# A nanobody against a DUF1904 protein, replacement by replacement

The surface this nanobody covers is mostly loop, with a short stretch of helix, and it mixes polar side chains with prolines and aromatic rings. It belongs to our target, a DUF1904 domain-containing protein from Pseudobdellovibrionaceae.

Target sequence: MPHIRIRSLSDSAVQDLSASLPTELAKILNTPEDNFTIEKIATTFYRHGKSLPDGEGDPMIEFLWFDRGSEIRDAAAKKVTDLVRQHTTSEYIAVVFANLPPDHYYENGVKF

Starting nanobody sequence: EVQLVESGGGLVQAGGSLRLSCVASGIKLRGFEVAWYRQPPGNERDWVATIVGKYSGEADSVKGRFTVSRDNAKNTLYLQMNSLEPEDTATYYCWDSIRQIWGQGTLVTVSS

Predicted structure:
Amino acid sequence: MPHIRIRSLSDSAVQDLSASLPTELAKILNTPEDNFTIEKIATTFYRHGKSLPDGEGDPMIEFLWFDRGSEIRDAAAKKVTDLVRQHTTSEYIAVVFANLPPDHYYENGVKF
Amino acid sequence: EVQLVESGGGLVQAGGSLRLSCVASGIKLRGFEVAWYRQPPGNERDWVATIVGKYSGEADSVKGRFTVSRDNAKNTLYLQMNSLEPEDTATYYCWDSIRQIWGQGTLVTVSS
Repeated sequence: MPHIRIRSLSDSAVQDLSASLPTELAKILNTPEDNFTIEKIATTFYRHGKSLPDGEGDPMIEFLWFDRGSEIRDAAAKKVTDLVRQHTTSEYIAVVFANLPPDHYYENGVKF
Repeated sequence: EVQLVESGGGLVQAGGSLRLSCVASGIKLRGFEVAWYRQPPGNERDWVATIVGKYSGEADSVKGRFTVSRDNAKNTLYLQMNSLEPEDTATYYCWDSIRQIWGQGTLVTVSS
């Protein structure tokens, strides 16, 4: 873990990002590329009474992870933004970090 | 309290091998991201290798020579160092990246 959730990008964009994000973020986090999991969340956004179908809203990238301090978080946010910029014409890209308490995470029924 | 204690450092001839240990208490290493760093004399701390879950990765400078592994029953992280070079001389530290806790370090000196 980190687990990365991607909204409002195409399947092909997420497929491409699934190759580049682990490679580039591993350098920032000093962690194996295989530590990252990536999912596309099909999402319909709503703005001012109109729907934006999946892939047509502004990209939103959410990290579910354990906190690694602001220096690493800031570097990761910048790298994610730079890479996502290559896959969208949107002027707005949101990167959000949701920190897990380590003692709230279980793998195969075993507490971390 | 989470604590990491390194051991196994010492003086070794170039071309030799050494195995470092990092024993953890207060956490289980099985599910956590734990790493080796080294600080050469008069230099900054450099990443060496990380293990997380079933995944591991090493810095390019040690790839093929150093291997990180874990023994979950002993709650111990290992660094196997082969084909040692004088440039590998450093204090080696164990690091819990999630809790941001360092061990005290163990000195490795590689003589020519």

Every structure and every effect on binding here is computed by a predictive model, not measured. Numbering is sequential along each chain and follows no antibody scheme. Each variant is built from, and compared with, the best design so far, called the reference.

## 1. Glu33Pro

The binder's Glu33, in CDR1, hydrogen-bonds to target Thr31 and Asn35 and forms a salt bridge with Arg68. What Glu33Pro does to predicted binding is weaken it greatly. No reliable pose emerges. Proline can supply neither the charge nor the side-chain hydrogen bonds, and it may also distort the backbone.

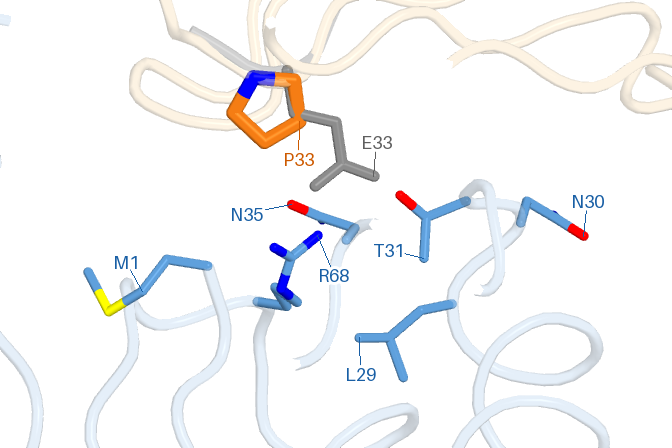
Glu33Pro laid onto the reference pose near target Thr31, Asn35 and Arg68, with the old side chain gray, the new one orange and target residues blue. In every panel, a dashed line is a polar contact in that particular model; only those that persist from model to model count as bonds in the text.

## 2. Phe32Gly/Ile98Asp

Phe32 in CDR1 rests on target Phe112, and Ile98 in CDR3 lies against target Phe66 and Pro102. With Phe32Gly/Ile98Asp in place, the binder is predicted to hold the target far more loosely. Its position becomes uncertain. Removing a ring and bringing a charge to this nonpolar patch could each be costly, but their effects cannot be separated.

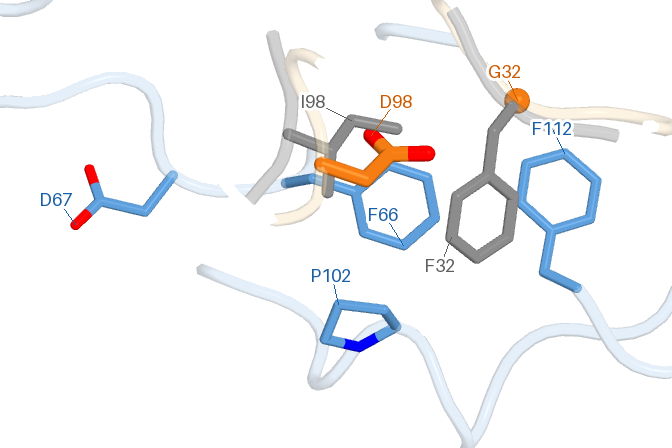
Phe32Gly/Ile98Asp laid onto the reference pose near target Phe66, Pro102 and Phe112.

## 3. Ile98Leu

Now the binder's Ile98, against target Phe66 and Pro102, changes alone. The predicted binding call for Ile98Leu is a loss. The variant has no dependable pose, so contacts cannot explain why merely moving a side-chain branch matters.

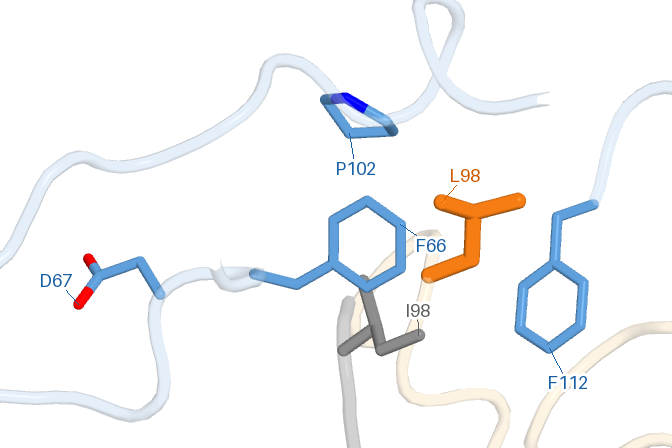
Ile98Leu beside target Phe66, Asp67, Pro102 and Phe112.

## 4. Glu33Leu

Leucine replaces the binder's Glu33, the polar partner of target Thr31, Asn35 and Arg68. Judged against the reference, Glu33Leu confers greatly diminished predicted binding. Again the binder cannot be placed reliably. Leucine is easier on a backbone than proline, so the likely cause of both losses is the missing carboxylate.

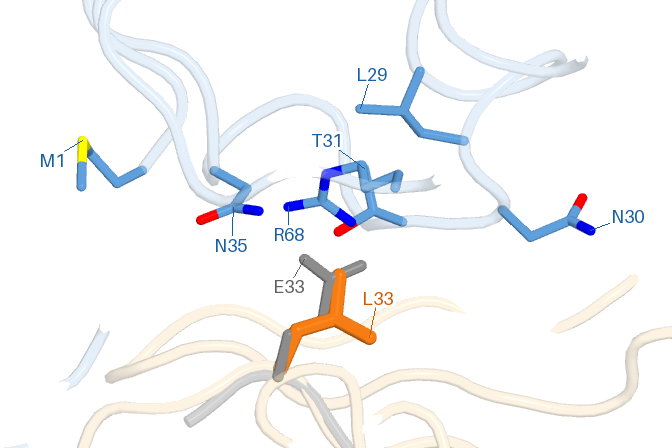
Glu33Leu laid onto the reference pose near target Thr31, Asn35 and Arg68.

## 5. Phe32Val/Ile98Trp

The binder's Phe32 touches target Phe112, while its Ile98 touches target Phe66 and Pro102. What happens to predicted binding with Phe32Val/Ile98Trp is that it goes up, and this variant becomes the reference.

Val32 still meets Phe112, and Trp98 keeps isoleucine's partners while reaching target Tyr105 and Phe112. Nearby, binder Arg99 settles against target Pro102, and binder Gln100 against target Arg68. Broader packing may explain the gain, though neither replacement can be credited alone.

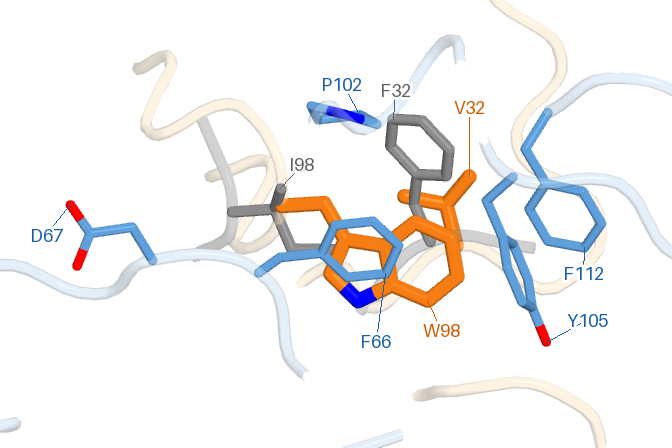
Phe32Val/Ile98Trp among target Phe66, Pro102, Tyr105 and Phe112.

## 6. Val32Arg

The binder's new Val32 sits against target Phe112. What Val32Arg does to modelled binding is weaken it sharply. No trustworthy pose remains. A long, charged side chain probably fits poorly where a compact, nonpolar one meets the ring.

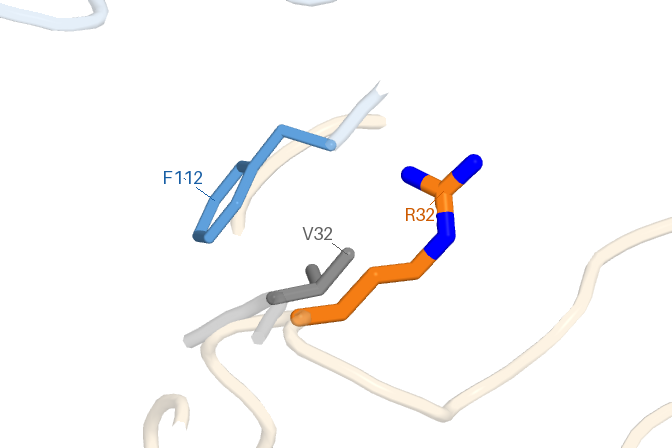
Val32Arg next to target Phe112.

## 7. Arg30Ser

Arg30 in CDR1 only grazes target Val110 and Phe112. Once Arg30Ser is made, the binder is expected to bind much more loosely. Its placement becomes unreliable. Such faint contacts do not explain so large a loss, a reminder that a peripheral residue is not necessarily dispensable.

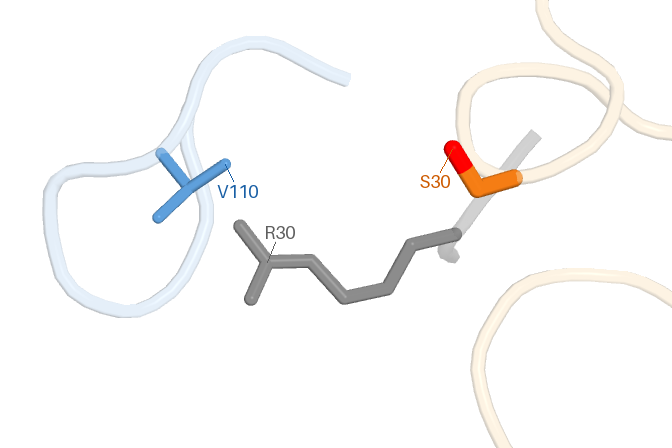
Arg30Ser near target Val110.

## 8. Gly57Ala

Gly57 in CDR2 scarcely reaches target Pro32. The computed binding call for Gly57Ala is a gain, and Ala57 is carried forward. Alanine now packs against the proline ring, which suggests that its methyl group fills a small gap. It may also steady the backbone, being less flexible than glycine.

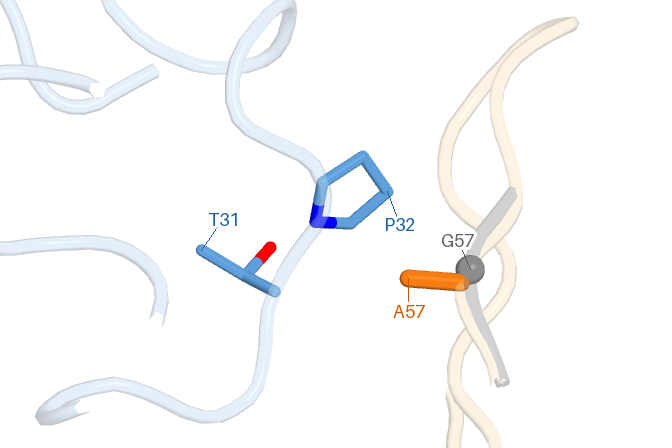
Gly57Ala beside target Thr31 and Pro32.

## 9. Arg99Gly

Arg99 in CDR3 lies on target Pro102 and hydrogen-bonds to the backbone of target Phe112. Judged against the reference, Arg99Gly confers much poorer predicted binding.

Glycine makes no lasting contact, and the interface shifts. Despite some new packing elsewhere, binder Glu33 and Val52 lose their hold on target Asn35, and binder Trp98 leaves target Tyr105. Arginine may therefore help set the whole binder's position.

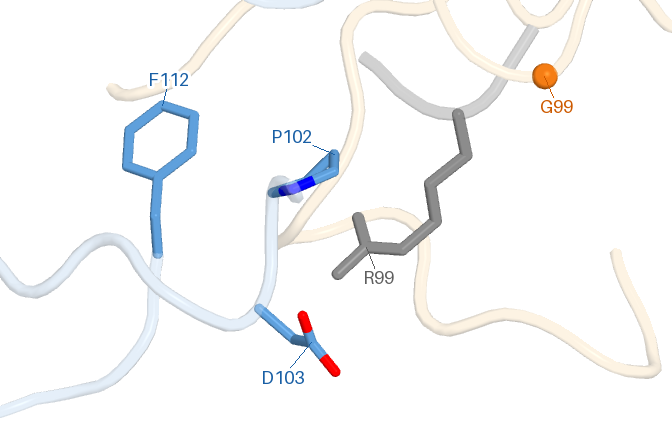
Arg99Gly near target Pro102, Asp103 and Phe112.

## 10. Tyr55Phe/Arg99Asn

Tyr55 in CDR2 covers target Pro32 and Asp34, while binder Arg99 spans target Pro102 and Phe112. With Tyr55Phe/Arg99Asn, predicted binding goes down steeply.

Phe55 keeps tyrosine's partners and adds target Asn35, but Asn99 has no stable contact. Among other shifts, binder Glu33 again loses target Asn35, and binder Trp98 loses target Tyr105. The resemblance to Arg99Gly points toward the missing arginine, though this pair cannot establish that.

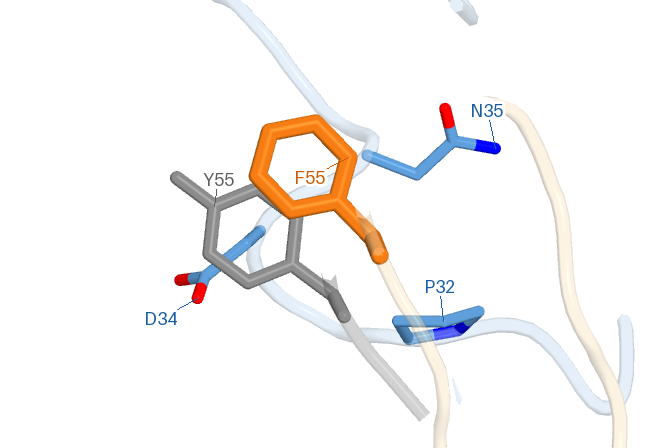
Tyr55Phe beside target Pro32, Asp34 and Asn35.

## 11. Arg99Gln

Glutamine is next to replace binder Arg99 at target Pro102 and Phe112. What Arg99Gln does to computed binding is weaken it severely. Gln99 merely brushes Pro102 and lacks the bond to the Phe112 backbone. Polarity alone seems insufficient here without arginine's reach, its positive charge or both.

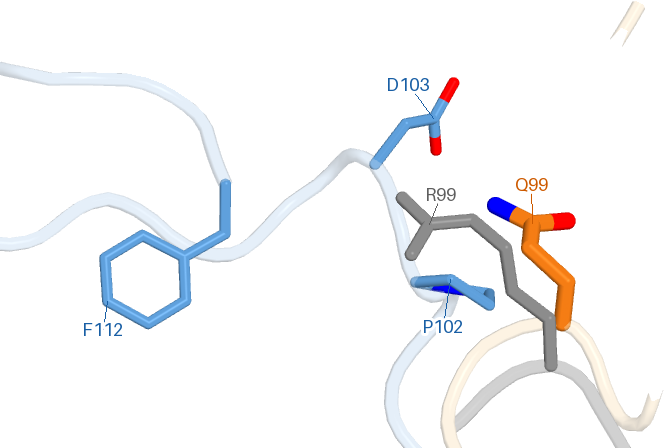
Arg99Gln near target Pro102, Asp103 and Phe112.

## 12. Ser97Gln

Ser97 in CDR3 makes only glancing contact with target Asp67 and Arg68. Once Ser97Gln is made, the binder is predicted to bind more tightly, giving a new reference.

Gln97 hydrogen-bonds to the Asp67 backbone and lies along Arg68. The longer side chain apparently crosses a gap that serine cannot, which seems to outweigh a lost hydrogen bond between binder framework Tyr37 and target Asn30.

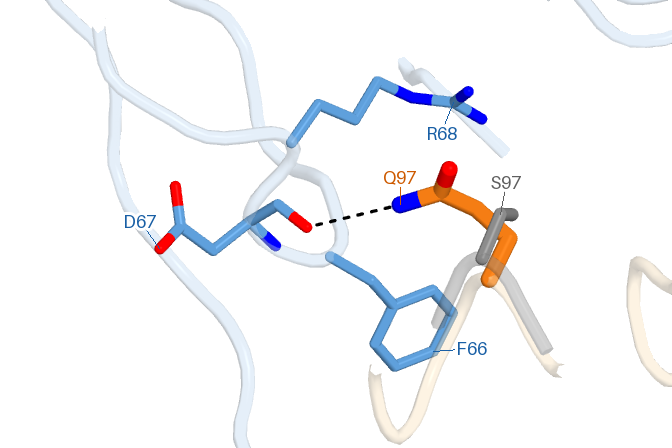
Ser97Gln beside target Phe66, Asp67 and Arg68.

## 13. Thr50Ser/Arg99Phe

Thr50 in CDR2 hydrogen-bonds to the target's Asn30 backbone and touches its Thr31 and Pro32, while binder Arg99 engages target Pro102 and Phe112. The predicted binding call for Thr50Ser/Arg99Phe is a loss.

Ser50 keeps the hydrogen bond but, lacking threonine's methyl group, loses the packing. Phe99 rests on Pro102 and Phe112, yet its ring cannot replace arginine's hydrogen bond. Either change could be responsible.

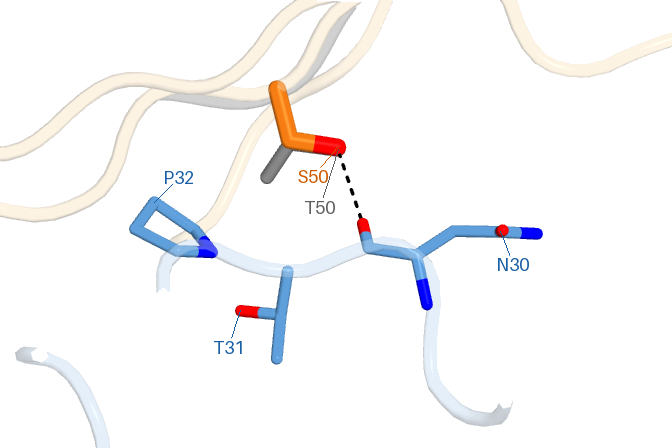
Thr50Ser beside target Asn30, Thr31 and Pro32.

## 14. Tyr55Phe/Ser56Asn

In CDR2, Tyr55 covers target Pro32 and Asp34, and Ser56 just skims Pro32. Judged against the reference, Tyr55Phe/Ser56Asn confers essentially no change in predicted binding and is not kept. Both positions retain their contacts, suggesting that the ring at 55 matters more than its hydroxyl.

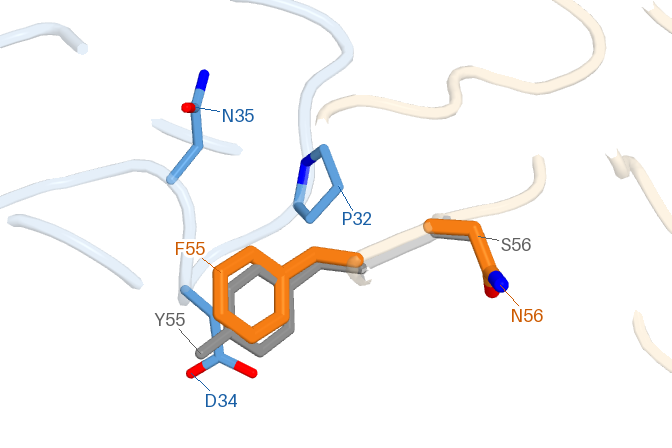
Tyr55Phe/Ser56Asn near target Pro32, Asp34 and Asn35.

## 15. Val52Thr

Val52 in CDR2 nestles against target Pro32 and Asn35. What happens to modelled binding with Val52Thr is that it goes down. Threonine touches the same residues, so the contacts do not explain the loss. Its hydroxyl may give up water without finding a good partner.

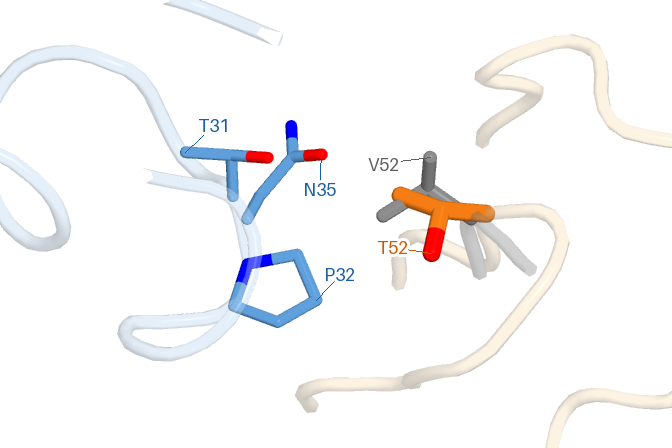
Val52Thr beside target Thr31, Pro32 and Asn35.

## 16. Gly53Arg/Trp98Ala

Gly53 in CDR2 has no consistent target contact, whereas binder Trp98 touches target Phe66, Pro102, Tyr105 and Phe112. What Gly53Arg/Trp98Ala does to predicted binding is strengthen it, and both replacements enter the reference.

Arg53 hydrogen-bonds to target Asn35 and forms a salt bridge with target Glu107. Ala98 keeps all of tryptophan's partners except Tyr105, and binder Gln97 gains hydrogen bonds to target Arg68 and the Phe66 backbone. The new polar contacts plausibly help, though neither replacement is tested alone. In this setting, position 98 apparently needs no large ring.

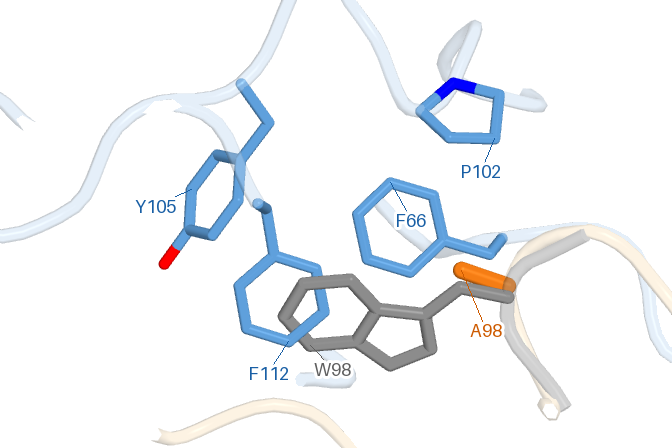
Trp98Ala among target Phe66, Pro102, Tyr105 and Phe112.

## 17. Gly31Tyr/Arg53Lys

Gly31 in CDR1 lightly touches target Phe112, and binder Arg53 links target Asn35 and Glu107. With Gly31Tyr/Arg53Lys in place, the binder is expected to bind about as before, so the reference stands.

Tyr31 hydrogen-bonds to target Asn108 and lies against target Val110 and Phe112. Lys53 keeps the salt bridge but loses the Asn35 bond. These effects may cancel, or both may be small.

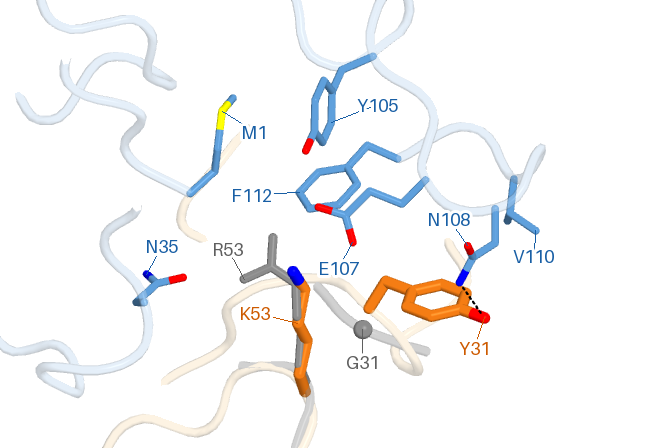
Gly31Tyr/Arg53Lys near target Asn35, Glu107, Asn108, Val110 and Phe112.

## 18. Arg53Lys/Tyr55Phe

The binder's Arg53 pairs with target Asn35 and Glu107, and its Tyr55 covers target Pro32 and Asp34. The computed binding call for Arg53Lys/Tyr55Phe is no appreciable change, and neither replacement is kept. The salt bridge and ring packing survive, so the lost hydrogen bond to Asn35 appears to matter little.

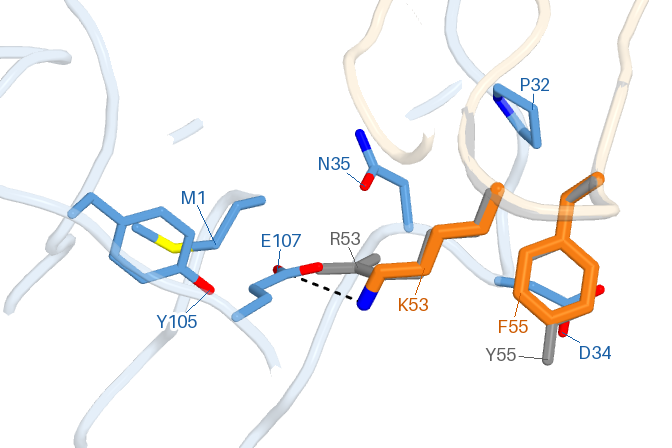
Arg53Lys/Tyr55Phe near target Pro32, Asp34, Asn35 and Glu107.

## 19. Gln97His

The binder's Gln97 hydrogen-bonds to the target backbone at Phe66 and Asp67, and it both bonds to and leans on target Arg68. Judged against the reference, Gln97His confers diminished predicted binding.

His97 keeps these contacts except the Asp67 bond. Binder Gln100 now bonds to that backbone, apparently without making up the difference. A flexible amide probably suits this loop better than a rigid ring.

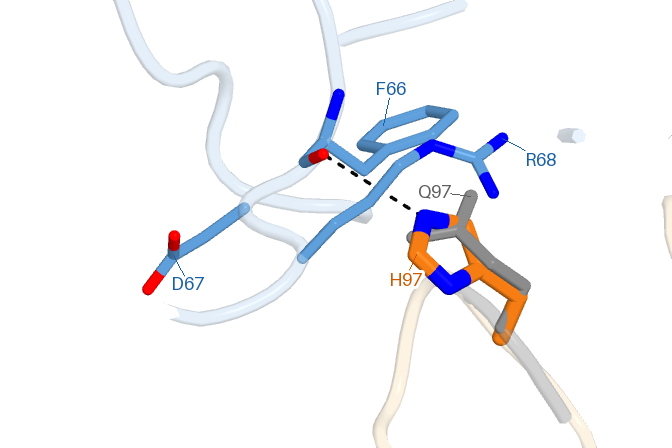
Gln97His beside target Phe66, Asp67 and Arg68.

## The final design

The best design overall is variant 16, which carries Phe32Val/Gly53Arg/Gly57Ala/Ser97Gln/Ile98Ala relative to the start. Its interface is modelled with confidence, and its predicted binding is far better than the starting nanobody's.

Final sequence: EVQLVESGGGLVQAGGSLRLSCVASGIKLRGVEVAWYRQPPGNERDWVATIVRKYSAEADSVKGRFTVSRDNAKNTLYLQMNSLEPEDTATYYCWDQARQIWGQGTLVTVSS

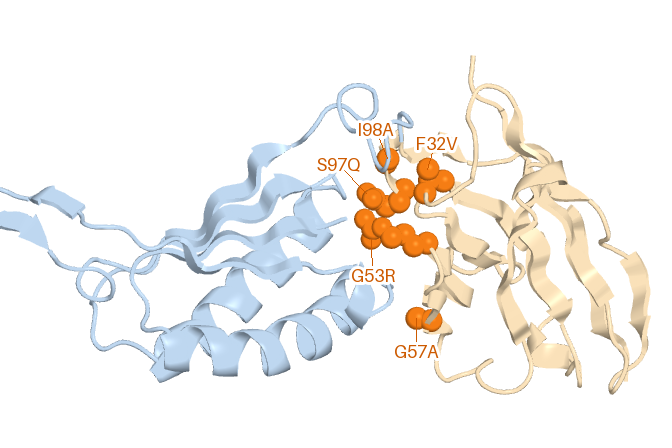
The whole final complex, with the target pale blue, the binder pale orange and side chains that differ from the start as orange spheres.

## What this target wants from a binder

The predictions favor polar side chains with the reach to meet specific partners. Binder Glu33 joins target Thr31, Asn35 and Arg68, binder Arg99 spans target Pro102 and the Phe112 backbone, and binder Gln97 follows the target loop from Phe66 to Arg68. A positive residue at binder position 53 complements target Glu107, with lysine apparently serving about as well as arginine.

Around target Pro32, they favor close packing from the binder's Thr50, a nonpolar Val52, an aromatic ring at 55 and alanine over glycine at 57, while framework Trp47 holds target Asn30. On the target's Phe66, Pro102 and Phe112 patch, they favor nonpolar residues at binder positions 32 and 98. Size follows no simple rule at 98, and both gains there come with a second replacement.

The predictions argue against replacing binder Glu33 or Arg99, putting arginine at 32, threonine at 52, histidine at 97 or leucine at 98, and combining glycine at 32 with aspartate at 98. They also favor keeping binder Arg30, however slight its contact with the target appears.